The target is an HTH hxlR-type domain-containing protein, with this sequence: MNDATQRAPSEAMTRGVSKSKRAEDNCPVRSVISHVGDKWSTLILGSLAEKPYRFGELRRLVPDISQRMLTQTLRDLQRDGYVHRQVFPTKPPSVEYGLTEMGEQLVFSLKYLVEFAIDNHARVVEARARFDRQNV

The starting design is a 66-residue minibinder: SDDEELQIRAVRIAHKLMNEADAEIEEAARRSGDISEEDLEYLKILAYLAIMFAVLYILRAIRRSQ

Folding the sequences together gives this model.
């Protein structure tokens, strides 16, 4: 219970929510996006997409995150199966967090869409301009 | 290392852009008056994902040019 933020489902959301909210996890796409799309989860997943990191390293990468918030975020991502915690037999033992195979697939899929948009924006703008000239 | 410093800068830039996006999306929602709280949250989620992975795309492009 370290999370004092609004990321936990609010009491107001559960009290006044329509029937669609009672079944909000019945859509697989919406369920995935809502569980990994908050600011902290996005920054952590994006960081782990590059390589595994230790807890302290993640704190330095995301300087505004509290220790409590980082702990909760990593726990939530582990619970959903996107992140795993690995203990190495060093002295003292060292711990790293990394993406699971499923986490890698998720991140790759999201990254692929963004890369397409960046790579093809000029083509889209040109196509739009051509259409507008022909369909005045 | 220089590579790690570049990574840290990229994440900091992404976080800063996400905070700016919060303000911009909230401002647009006030002007519209028709955006539900649920839609507002969803718009922010989409912005965060786009920002983080666009920044990573640029980071990787820089690394390839090195």
């Amino acid at each position: 219970m370290n999370d004092a933020t609004q990321r936990a489902p609010s009491e107001a959301m559960t009290r006044g929510v329509s029937k669609s909210k009672r079944a909000e996890d019945n859509c697989p796409v919406r369920s995935v996006i809502s569980h990994v799309g908050d600011k902290w989860s996005t920054l952590i997943l994006g960081s782990l997409a590059e390589k595994p990191y230790r807890f302290g390293e993640l704190r330095r990468l995301v300087p505004d995150i509290s220790q409590r918030m980082l702990t909760q975020t990593l726990r939530d991502l582990q619970r959903d199966g996107y992140v795993h915690r690995q203990v190495f037999p060093t002295k003292p033992p060292s711990v790293e967090y990394g993406l699971t195979e499923m986490g890698e697939q998720l991140v790759f899929s999201l990254k692929y869409l963004v890369e397409f948009a960046i790579d093809n924006h000029a083509r889209v703008v040109e196509a739009r301009a051509r259409f507008d000239r022909q369909n005045v | 290392s220089d590579d790690e410093e570049l990574q840290i800068r990229a994440v900091r830039i992404a976080h800063k852009l996400m905070n700016e996006a919060d303000a911009e999306i909230e401002e647009a929602a006030r002007r519209s008056g028709d955006i539900s709280e649920e839609d507002l949250e969803y718009l922010k989620i989409l912005a965060y994902l786009a920002i983080m992975f666009a920044v990573l795309y640029i980071l990787r492009a820089i690394r390839r040019s090195q």

Two binder helices lie across the site. At its centre is the target stretch from Gly37 to Glu50, with Leu61 to Asp64 on one side and a helical surface from Val107 to Asp119 on the other. Every structure and binding outcome here comes from computation, not experiment. We compare each mutant with the parent, the best design so far, and keep its mutations only if it does better.

In the binder's second helix, Phe53 rests against target Val107, Leu110, Lys111 and Val114. Is isoleucine in place of Phe53 tolerated without loss of affinity?

Prediction: Yes, with affinity about unchanged, so the parent stays. Ile53 loses Val107 but keeps the other partners, suggesting that a substantial hydrophobic side chain can serve here without being aromatic.

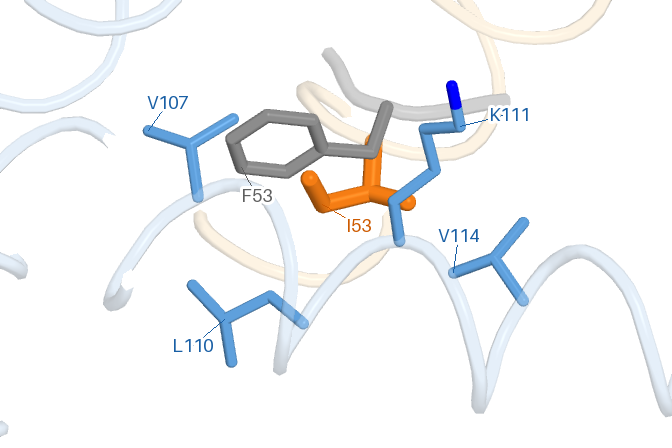
Isoleucine (orange) in place of Phe53 (gray), with target Val107, Leu110, Lys111 and Val114 in blue. Throughout, dashed lines are the polar contacts of just the one model drawn; some don't hold up in repeat predictions, and the text doesn't count them.

Met18, in the binder's first helix, touches target Lys39, Thr42 and Leu43, while Met52, in the second, touches Thr42, Leu43 and Gly46. What happens to binding with valine in place of Met18 and glutamine in place of Met52?

Prediction: Greatly reduced binding. No reliable bound arrangement emerges, so there are no new contacts to inspect. Shortening one methionine and making the other polar probably disrupts their shared packing.

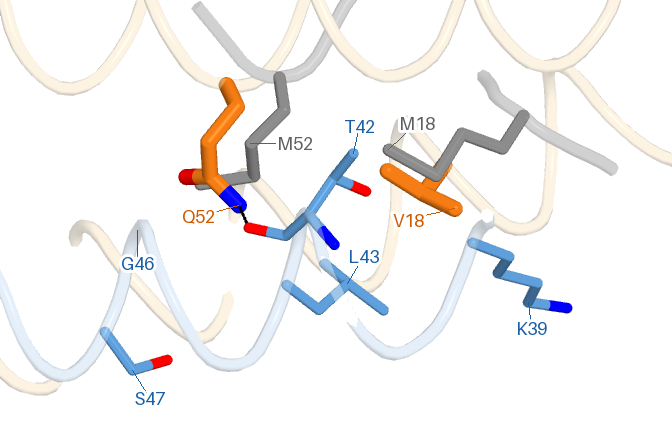
Valine in place of Met18 and glutamine in place of Met52, with target Lys39, Thr42, Leu43 and Gly46.

Binder His15 lies against target Lys39, Trp40 and Leu43 and hydrogen-bonds to Asp64. Is serine in place of His15, with leucine in place of the central Met52, an upgrade?

Prediction: No, it is a downgrade. Leu52 keeps the methionine's partners, but Ser15 makes only a hydrogen bond to target Lys39, which loses its salt bridge to binder Asp22. Either the lost contacts or leucine's branched shape could be responsible.

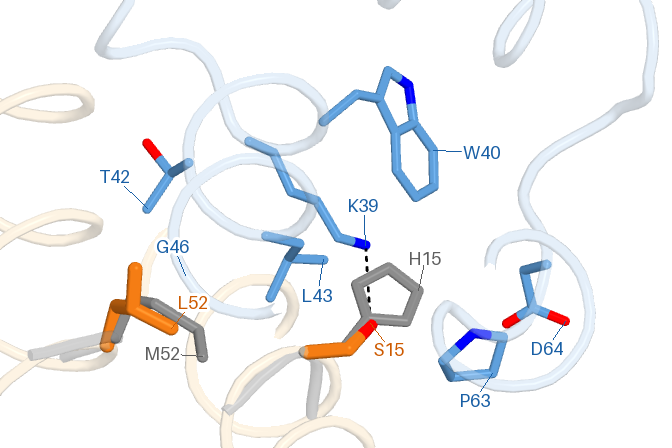
Serine in place of His15 and leucine in place of Met52, with target Lys39, Trp40, Leu43 and Asp64.

Leu49, in the binder's second helix, only grazes target Ile33, Thr42, Leu110 and Val114. Is isoleucine in place of Leu49 tolerated?

Prediction: Yes, and affinity even improves, making this the new parent. Ile49 settles against target Leu110. Branching closer to the backbone seems to fit the same hydrophobic bulk more snugly to this surface.

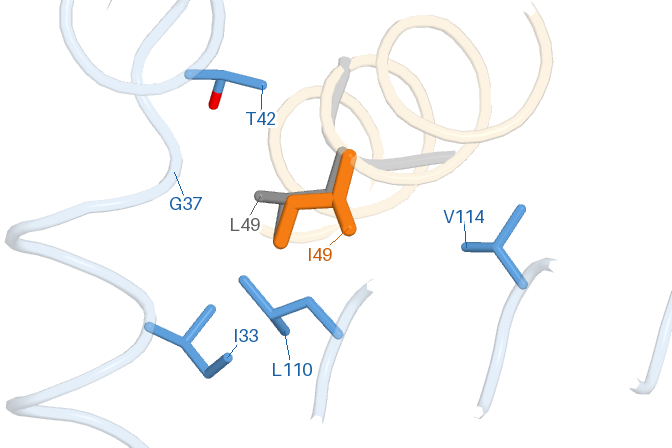
Isoleucine in place of Leu49, with target Ile33, Thr42, Leu110 and Val114.

Binder Leu56 sits a turn beyond Met52, and both cover target Gly46. How does binding respond to arginine in place of Met52 and glutamine in place of Leu56?

Prediction: Reduced binding. Arg52 keeps the old packing and hydrogen-bonds to target Ser47 and the Leu43 backbone. Gln56 bonds to target Glu50, which loses its salt bridge to binder Arg63. The new bonds may not repay the cost of taking polar groups out of water.

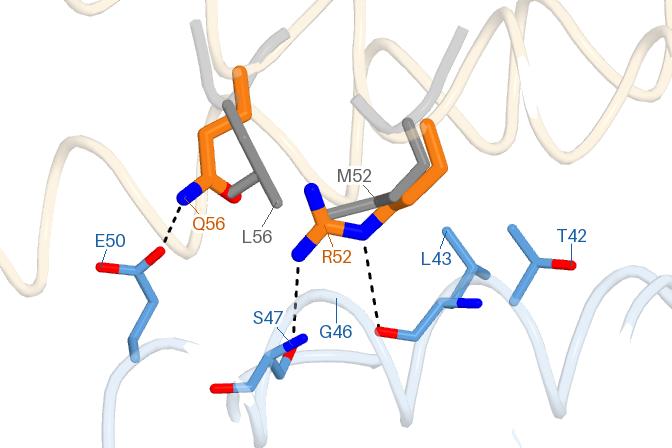
Arginine in place of Met52 and glutamine in place of Leu56, with target Leu43, Gly46, Ser47 and Glu50.

Binder Asn19 hydrogen-bonds to target Lys39, and binder Ala50 scarcely reaches target Val114. Do glutamine in place of Asn19 and phenylalanine in place of Ala50 improve on the parent?

Prediction: No, this is a sideways move. Phe50 leans on Val114, while Gln19 loses the hydrogen bond. A gain may offset a loss, or neither may matter much.

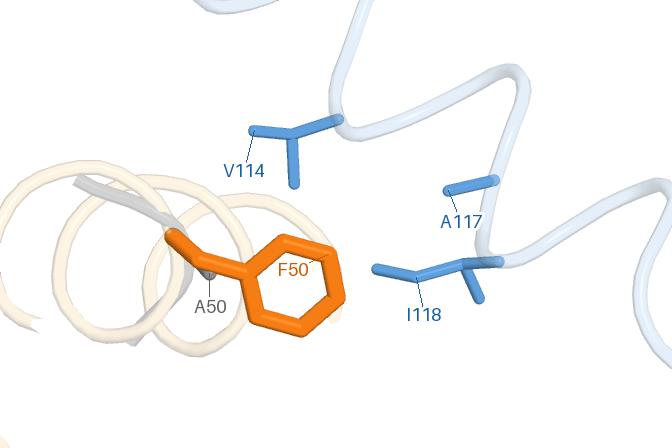
Phenylalanine in place of Ala50, with target Val114, Ala117 and Ile118.

Binder His15 still touches target Lys39, Trp40, Leu43 and Asp64, whereas binder Glu37 has no lasting partner. Is serine in place of His15 tolerated alongside aspartate in place of Glu37?

Prediction: Yes, with affinity essentially unchanged. Ser15 bonds to target Lys39 and touches Leu43 and Pro63, though binder Asp22 again loses its salt bridge. This points toward Leu52 as the earlier problem, but the parents differ, so we cannot be sure.

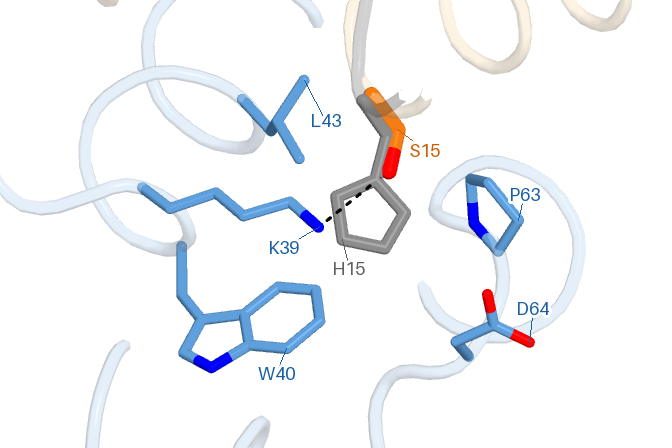
Serine in place of His15, with target Lys39, Trp40, Leu43, Pro63 and Asp64.

Return to binder Phe53, spread over target Val107, Leu110, Lys111 and Val114. What is the consequence of serine in place of Phe53?

Prediction: Sharply reduced binding. Ser53 reaches only Lys111 and Val114. Since isoleucine suffices here, the likely trouble is that a small polar residue leaves the hydrophobic patch, especially Leu110, poorly covered.

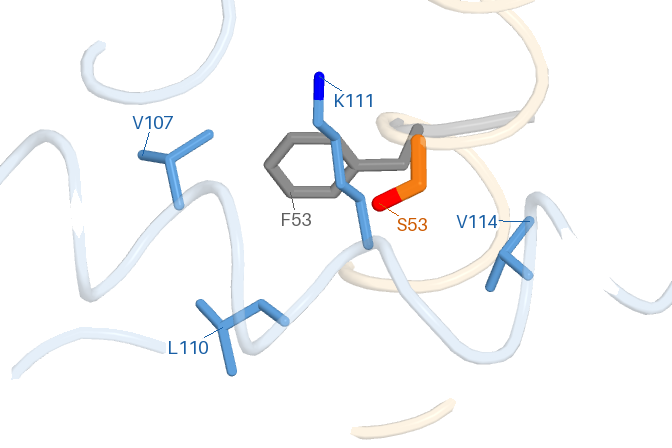
Serine in place of Phe53, with target Val107, Leu110, Lys111 and Val114.

On the binder's second helix, Ile45 touches target Ile33 and Gly37, and Arg60 pairs with target Glu50 while sitting near the target's positive Lys111. Is asparagine in place of Ile45, with lysine in place of Arg60, an upgrade?

Prediction: Yes, a large one, and both mutations enter the parent. Asn45 stays against Gly37, and Lys60 just brushes target Glu115. Elsewhere, target Arg30 trades contacts, gaining a salt bridge to binder Asp39, and binder Tyr42 meets target Ile33. This rearrangement or reduced repulsion from Lys111 could explain the gain, but we cannot credit either mutation alone.

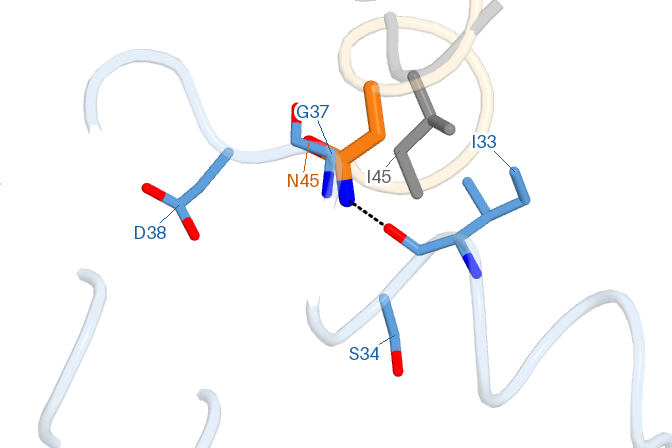
Asparagine in place of Ile45, with target Ile33, Ser34, Gly37 and Asp38.

Binder Glu41 makes no stable contact, while binder Phe53 still covers the patch around target Leu110. Can glutamine in place of Glu41 and serine in place of Phe53 be tolerated?

Prediction: No, much affinity is lost. Gln41 finds no partner, and Ser53 again gives up target Val107 and Leu110. Given its effect alone, the serine is the probable cause.

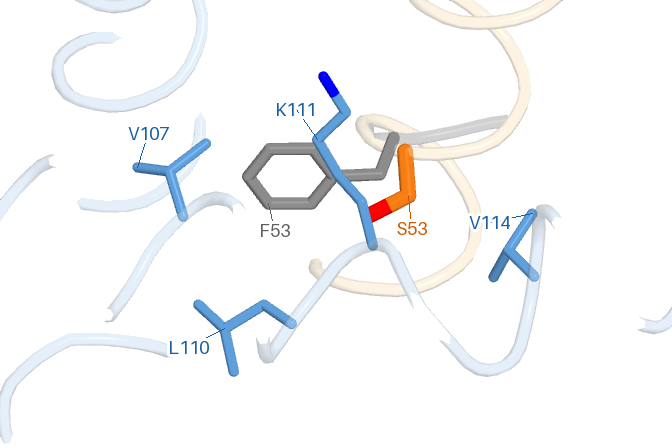
Serine in place of Phe53, shown with target Val107, Leu110, Lys111 and Val114.

Binder Met18 lies on target Lys39, Thr42 and Leu43, and Arg63, near the binder's end, forms a salt bridge with target Glu50. What follows from serine in place of Met18 and glutamine in place of Arg63?

Prediction: Much weaker binding. The binder cannot be placed on the target with confidence. Removing central packing and a charge pair together is a plausible cause, though their shares are unknown.

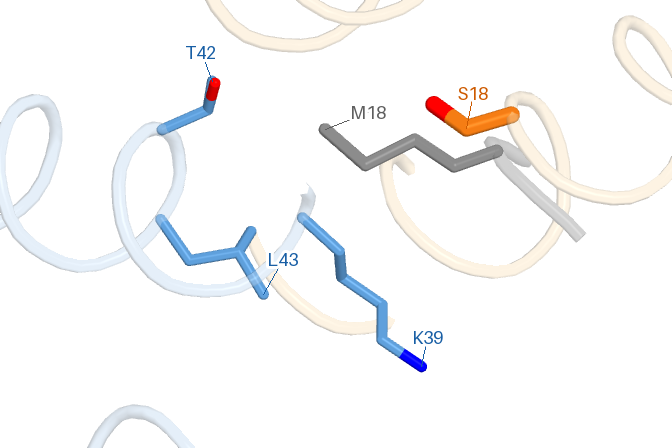
Serine in place of Met18, with target Lys39, Thr42 and Leu43.

Binder Ile49 now contacts target Ile33, Gly37 and Leu110, and binder Leu56 covers target Gly46. Are threonine in place of Ile49 and glutamate in place of Leu56 an upgrade?

Prediction: No, they are a steep downgrade. Thr49 retains only Leu110, and Glu56 leaves Gly46 for a salt bridge with target Lys111. The new charge pair apparently cannot make up for lost hydrophobic cover over the two glycines.

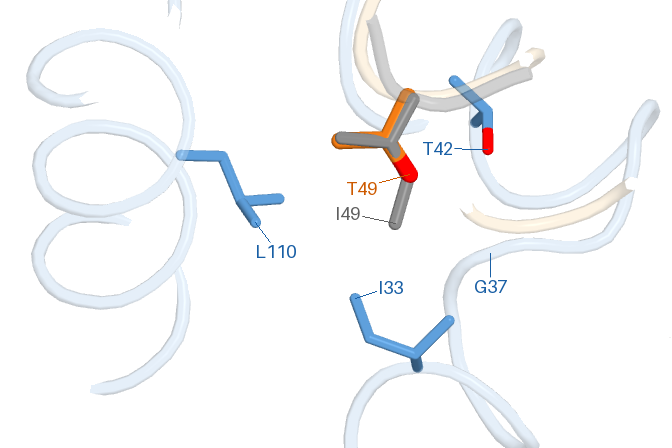
Threonine in place of Ile49, with target Ile33, Gly37, Thr42 and Leu110.

In the binder's first helix, Gln7 touches target Glu50 and Leu61, and Arg12 touches target Pro63. Does affinity hold with phenylalanine in place of Gln7 and glutamine in place of Arg12?

Prediction: Yes, it even rises, and this mutant becomes the parent. Phe7 adds target Ser47 and Tyr53 to the old partners. Gln12 keeps Pro63 and hydrogen-bonds to the backbone of target Arg60. Both the ring's broader packing and the new bond may contribute.

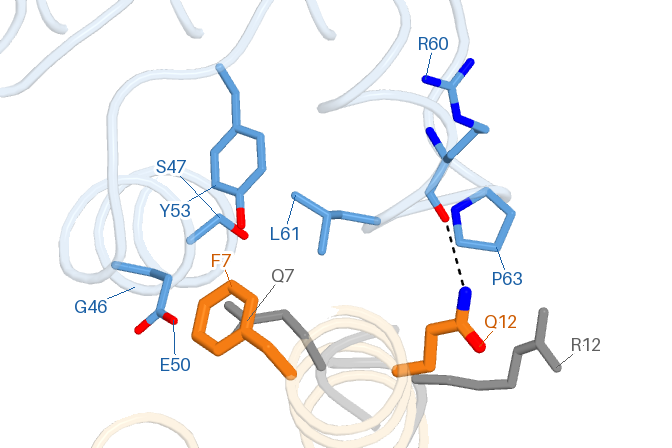
Phenylalanine in place of Gln7 and glutamine in place of Arg12, with target Ser47, Tyr53, Arg60, Leu61 and Pro63.

Binder Tyr48 lies along target Asp38, Lys39 and Thr42, and binder Arg63 still pairs with target Glu50. What do glutamine in place of Tyr48 and asparagine in place of Arg63 do to binding?

Prediction: They reduce it greatly. Gln48 contacts only Lys39, bonding to its backbone, and Asn63 has no steady partner. Losing the ring's surface, the salt bridge or both probably accounts for the drop.

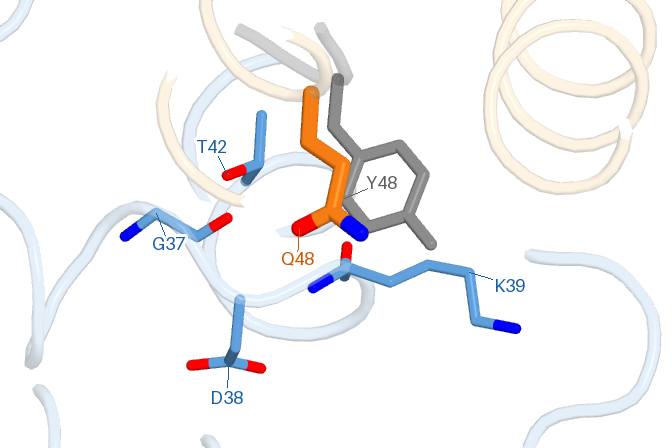
Glutamine in place of Tyr48, with target Gly37, Asp38, Lys39 and Thr42.

Binder Glu38 only skims target Arg30, at the opposite end of the second helix from Arg63 and its salt bridge. Is aspartate in place of Glu38, with proline in place of Arg63, a step up?

Prediction: No, it is a long step down. The backbones of Asp38 and Pro63 hydrogen-bond to target Arg30 and Lys111, respectively, but the bridge to Glu50 is gone. That loss may be compounded by proline's tendency to disturb helices.

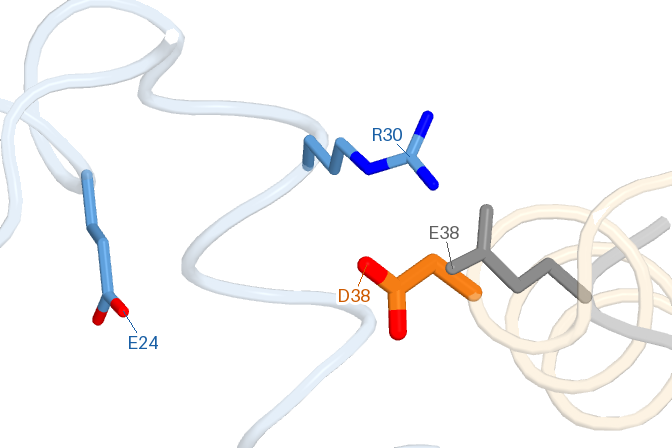
Aspartate in place of Glu38, with target Glu24 and Arg30.

Binder Phe7 nestles among target Ser47, Glu50, Tyr53 and Leu61. Is glutamate in place of Phe7 tolerated?

Prediction: No, affinity falls steeply. Glu7 hydrogen-bonds to Tyr53 but loses Leu61. It also brings a negative charge up to Glu50, so repulsion probably adds to the loss of hydrophobic contact.

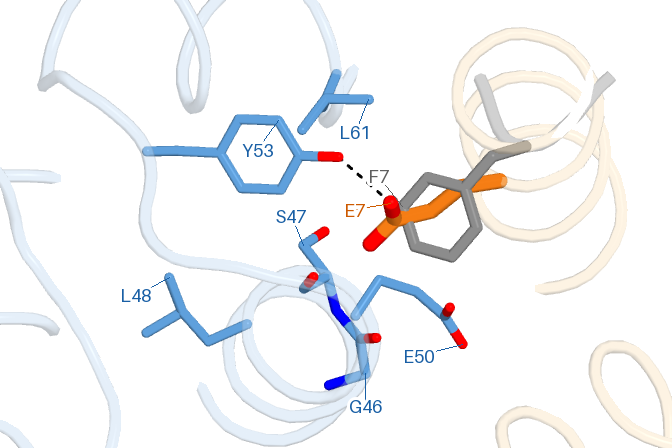
Glutamate in place of Phe7, with target Ser47, Glu50, Tyr53 and Leu61.

With binder Phe7 in that same niche, binder Gln12 touches target Pro63 and bonds to the target's Arg60 backbone. How does binding fare with histidine in place of Phe7 and leucine in place of Gln12?

Prediction: It is reduced. His7 touches only target Glu50, and Leu12 keeps Pro63 without the hydrogen bond. A smaller, more polar ring may fill the niche less well, though the missing bond could also matter.

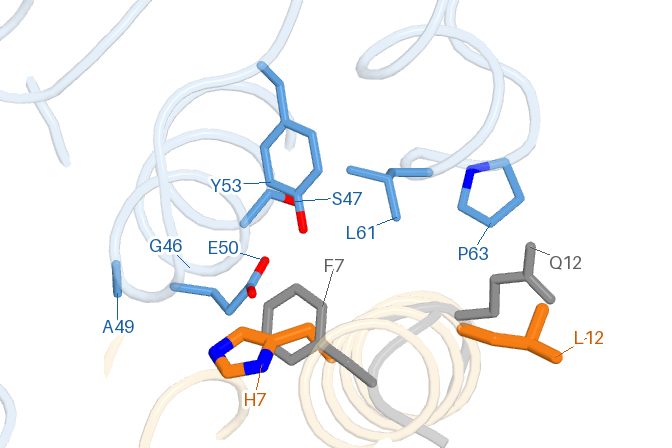
Histidine in place of Phe7 and leucine in place of Gln12, with target Glu50, Tyr53, Leu61 and Pro63.

Binder His15 and Met18 share target Lys39 and Leu43, with the histidine also reaching Trp40 and Asp64 and the methionine Thr42. Are glutamine in place of His15 and tyrosine in place of Met18 an upgrade?

Prediction: No, they are a sideways move, and the parent stands. Gln15 touches target Leu43 and Val62 and bonds to Asp64. Tyr18 keeps Lys39 and Leu43 and bonds to Thr42. Tyrosine presumably has the reach that valine and serine lack here.

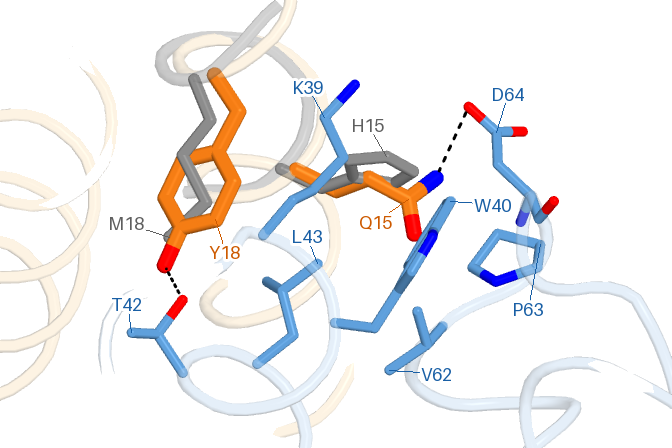
Glutamine in place of His15 and tyrosine in place of Met18, with target Lys39, Thr42, Leu43, Val62 and Asp64.

The best design therefore carries Phe7, Gln12, Asn45, Ile49 and Lys60. Its modelled interface is confident, and it is predicted to bind far better than the start. Its sequence is: SDDEELFIRAVQIAHKLMNEADAEIEEAARRSGDISEEDLEYLKNLAYIAIMFAVLYILKAIRRSQ

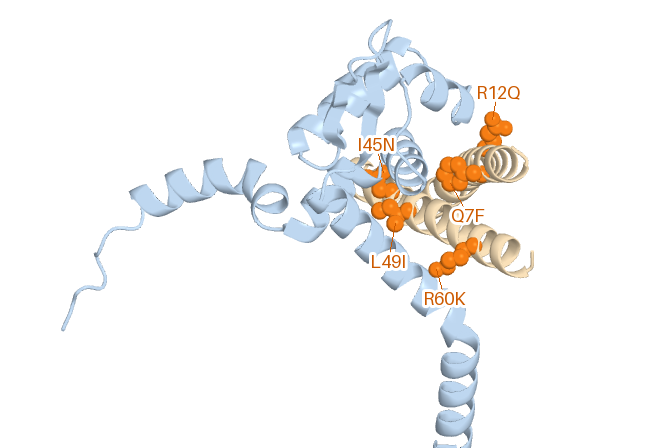
The final complex, with the target pale blue, the binder pale orange and side chains that differ from the start as orange spheres.

What, then, does this target want? The predictions favor hydrophobic cover from the binder's second helix: isoleucine at 49 and phenylalanine or isoleucine at 53, around target Leu110. On the evidence of paired mutations, they also favor keeping binder Tyr48, Met52 and Leu56 along the central stretch, with a large residue such as methionine or tyrosine at 18. At binder position 7 they prefer phenylalanine, against target Tyr53 and Leu61.

Around this core, the favored design uses polar side chains, although none is tested alone. Binder Gln12 and Asn45 hydrogen-bond to the target backbone, while Lys60 and Arg63 pair with target Glu115 and Glu50. Binder positions 15, 19 and 50 appear more forgiving. The predictions argue against small residues at 18 or 53, a negative charge at 7, giving up Arg63, and trading hydrophobic packing at 49, 52 or 56 for polar groups, even when those groups find partners.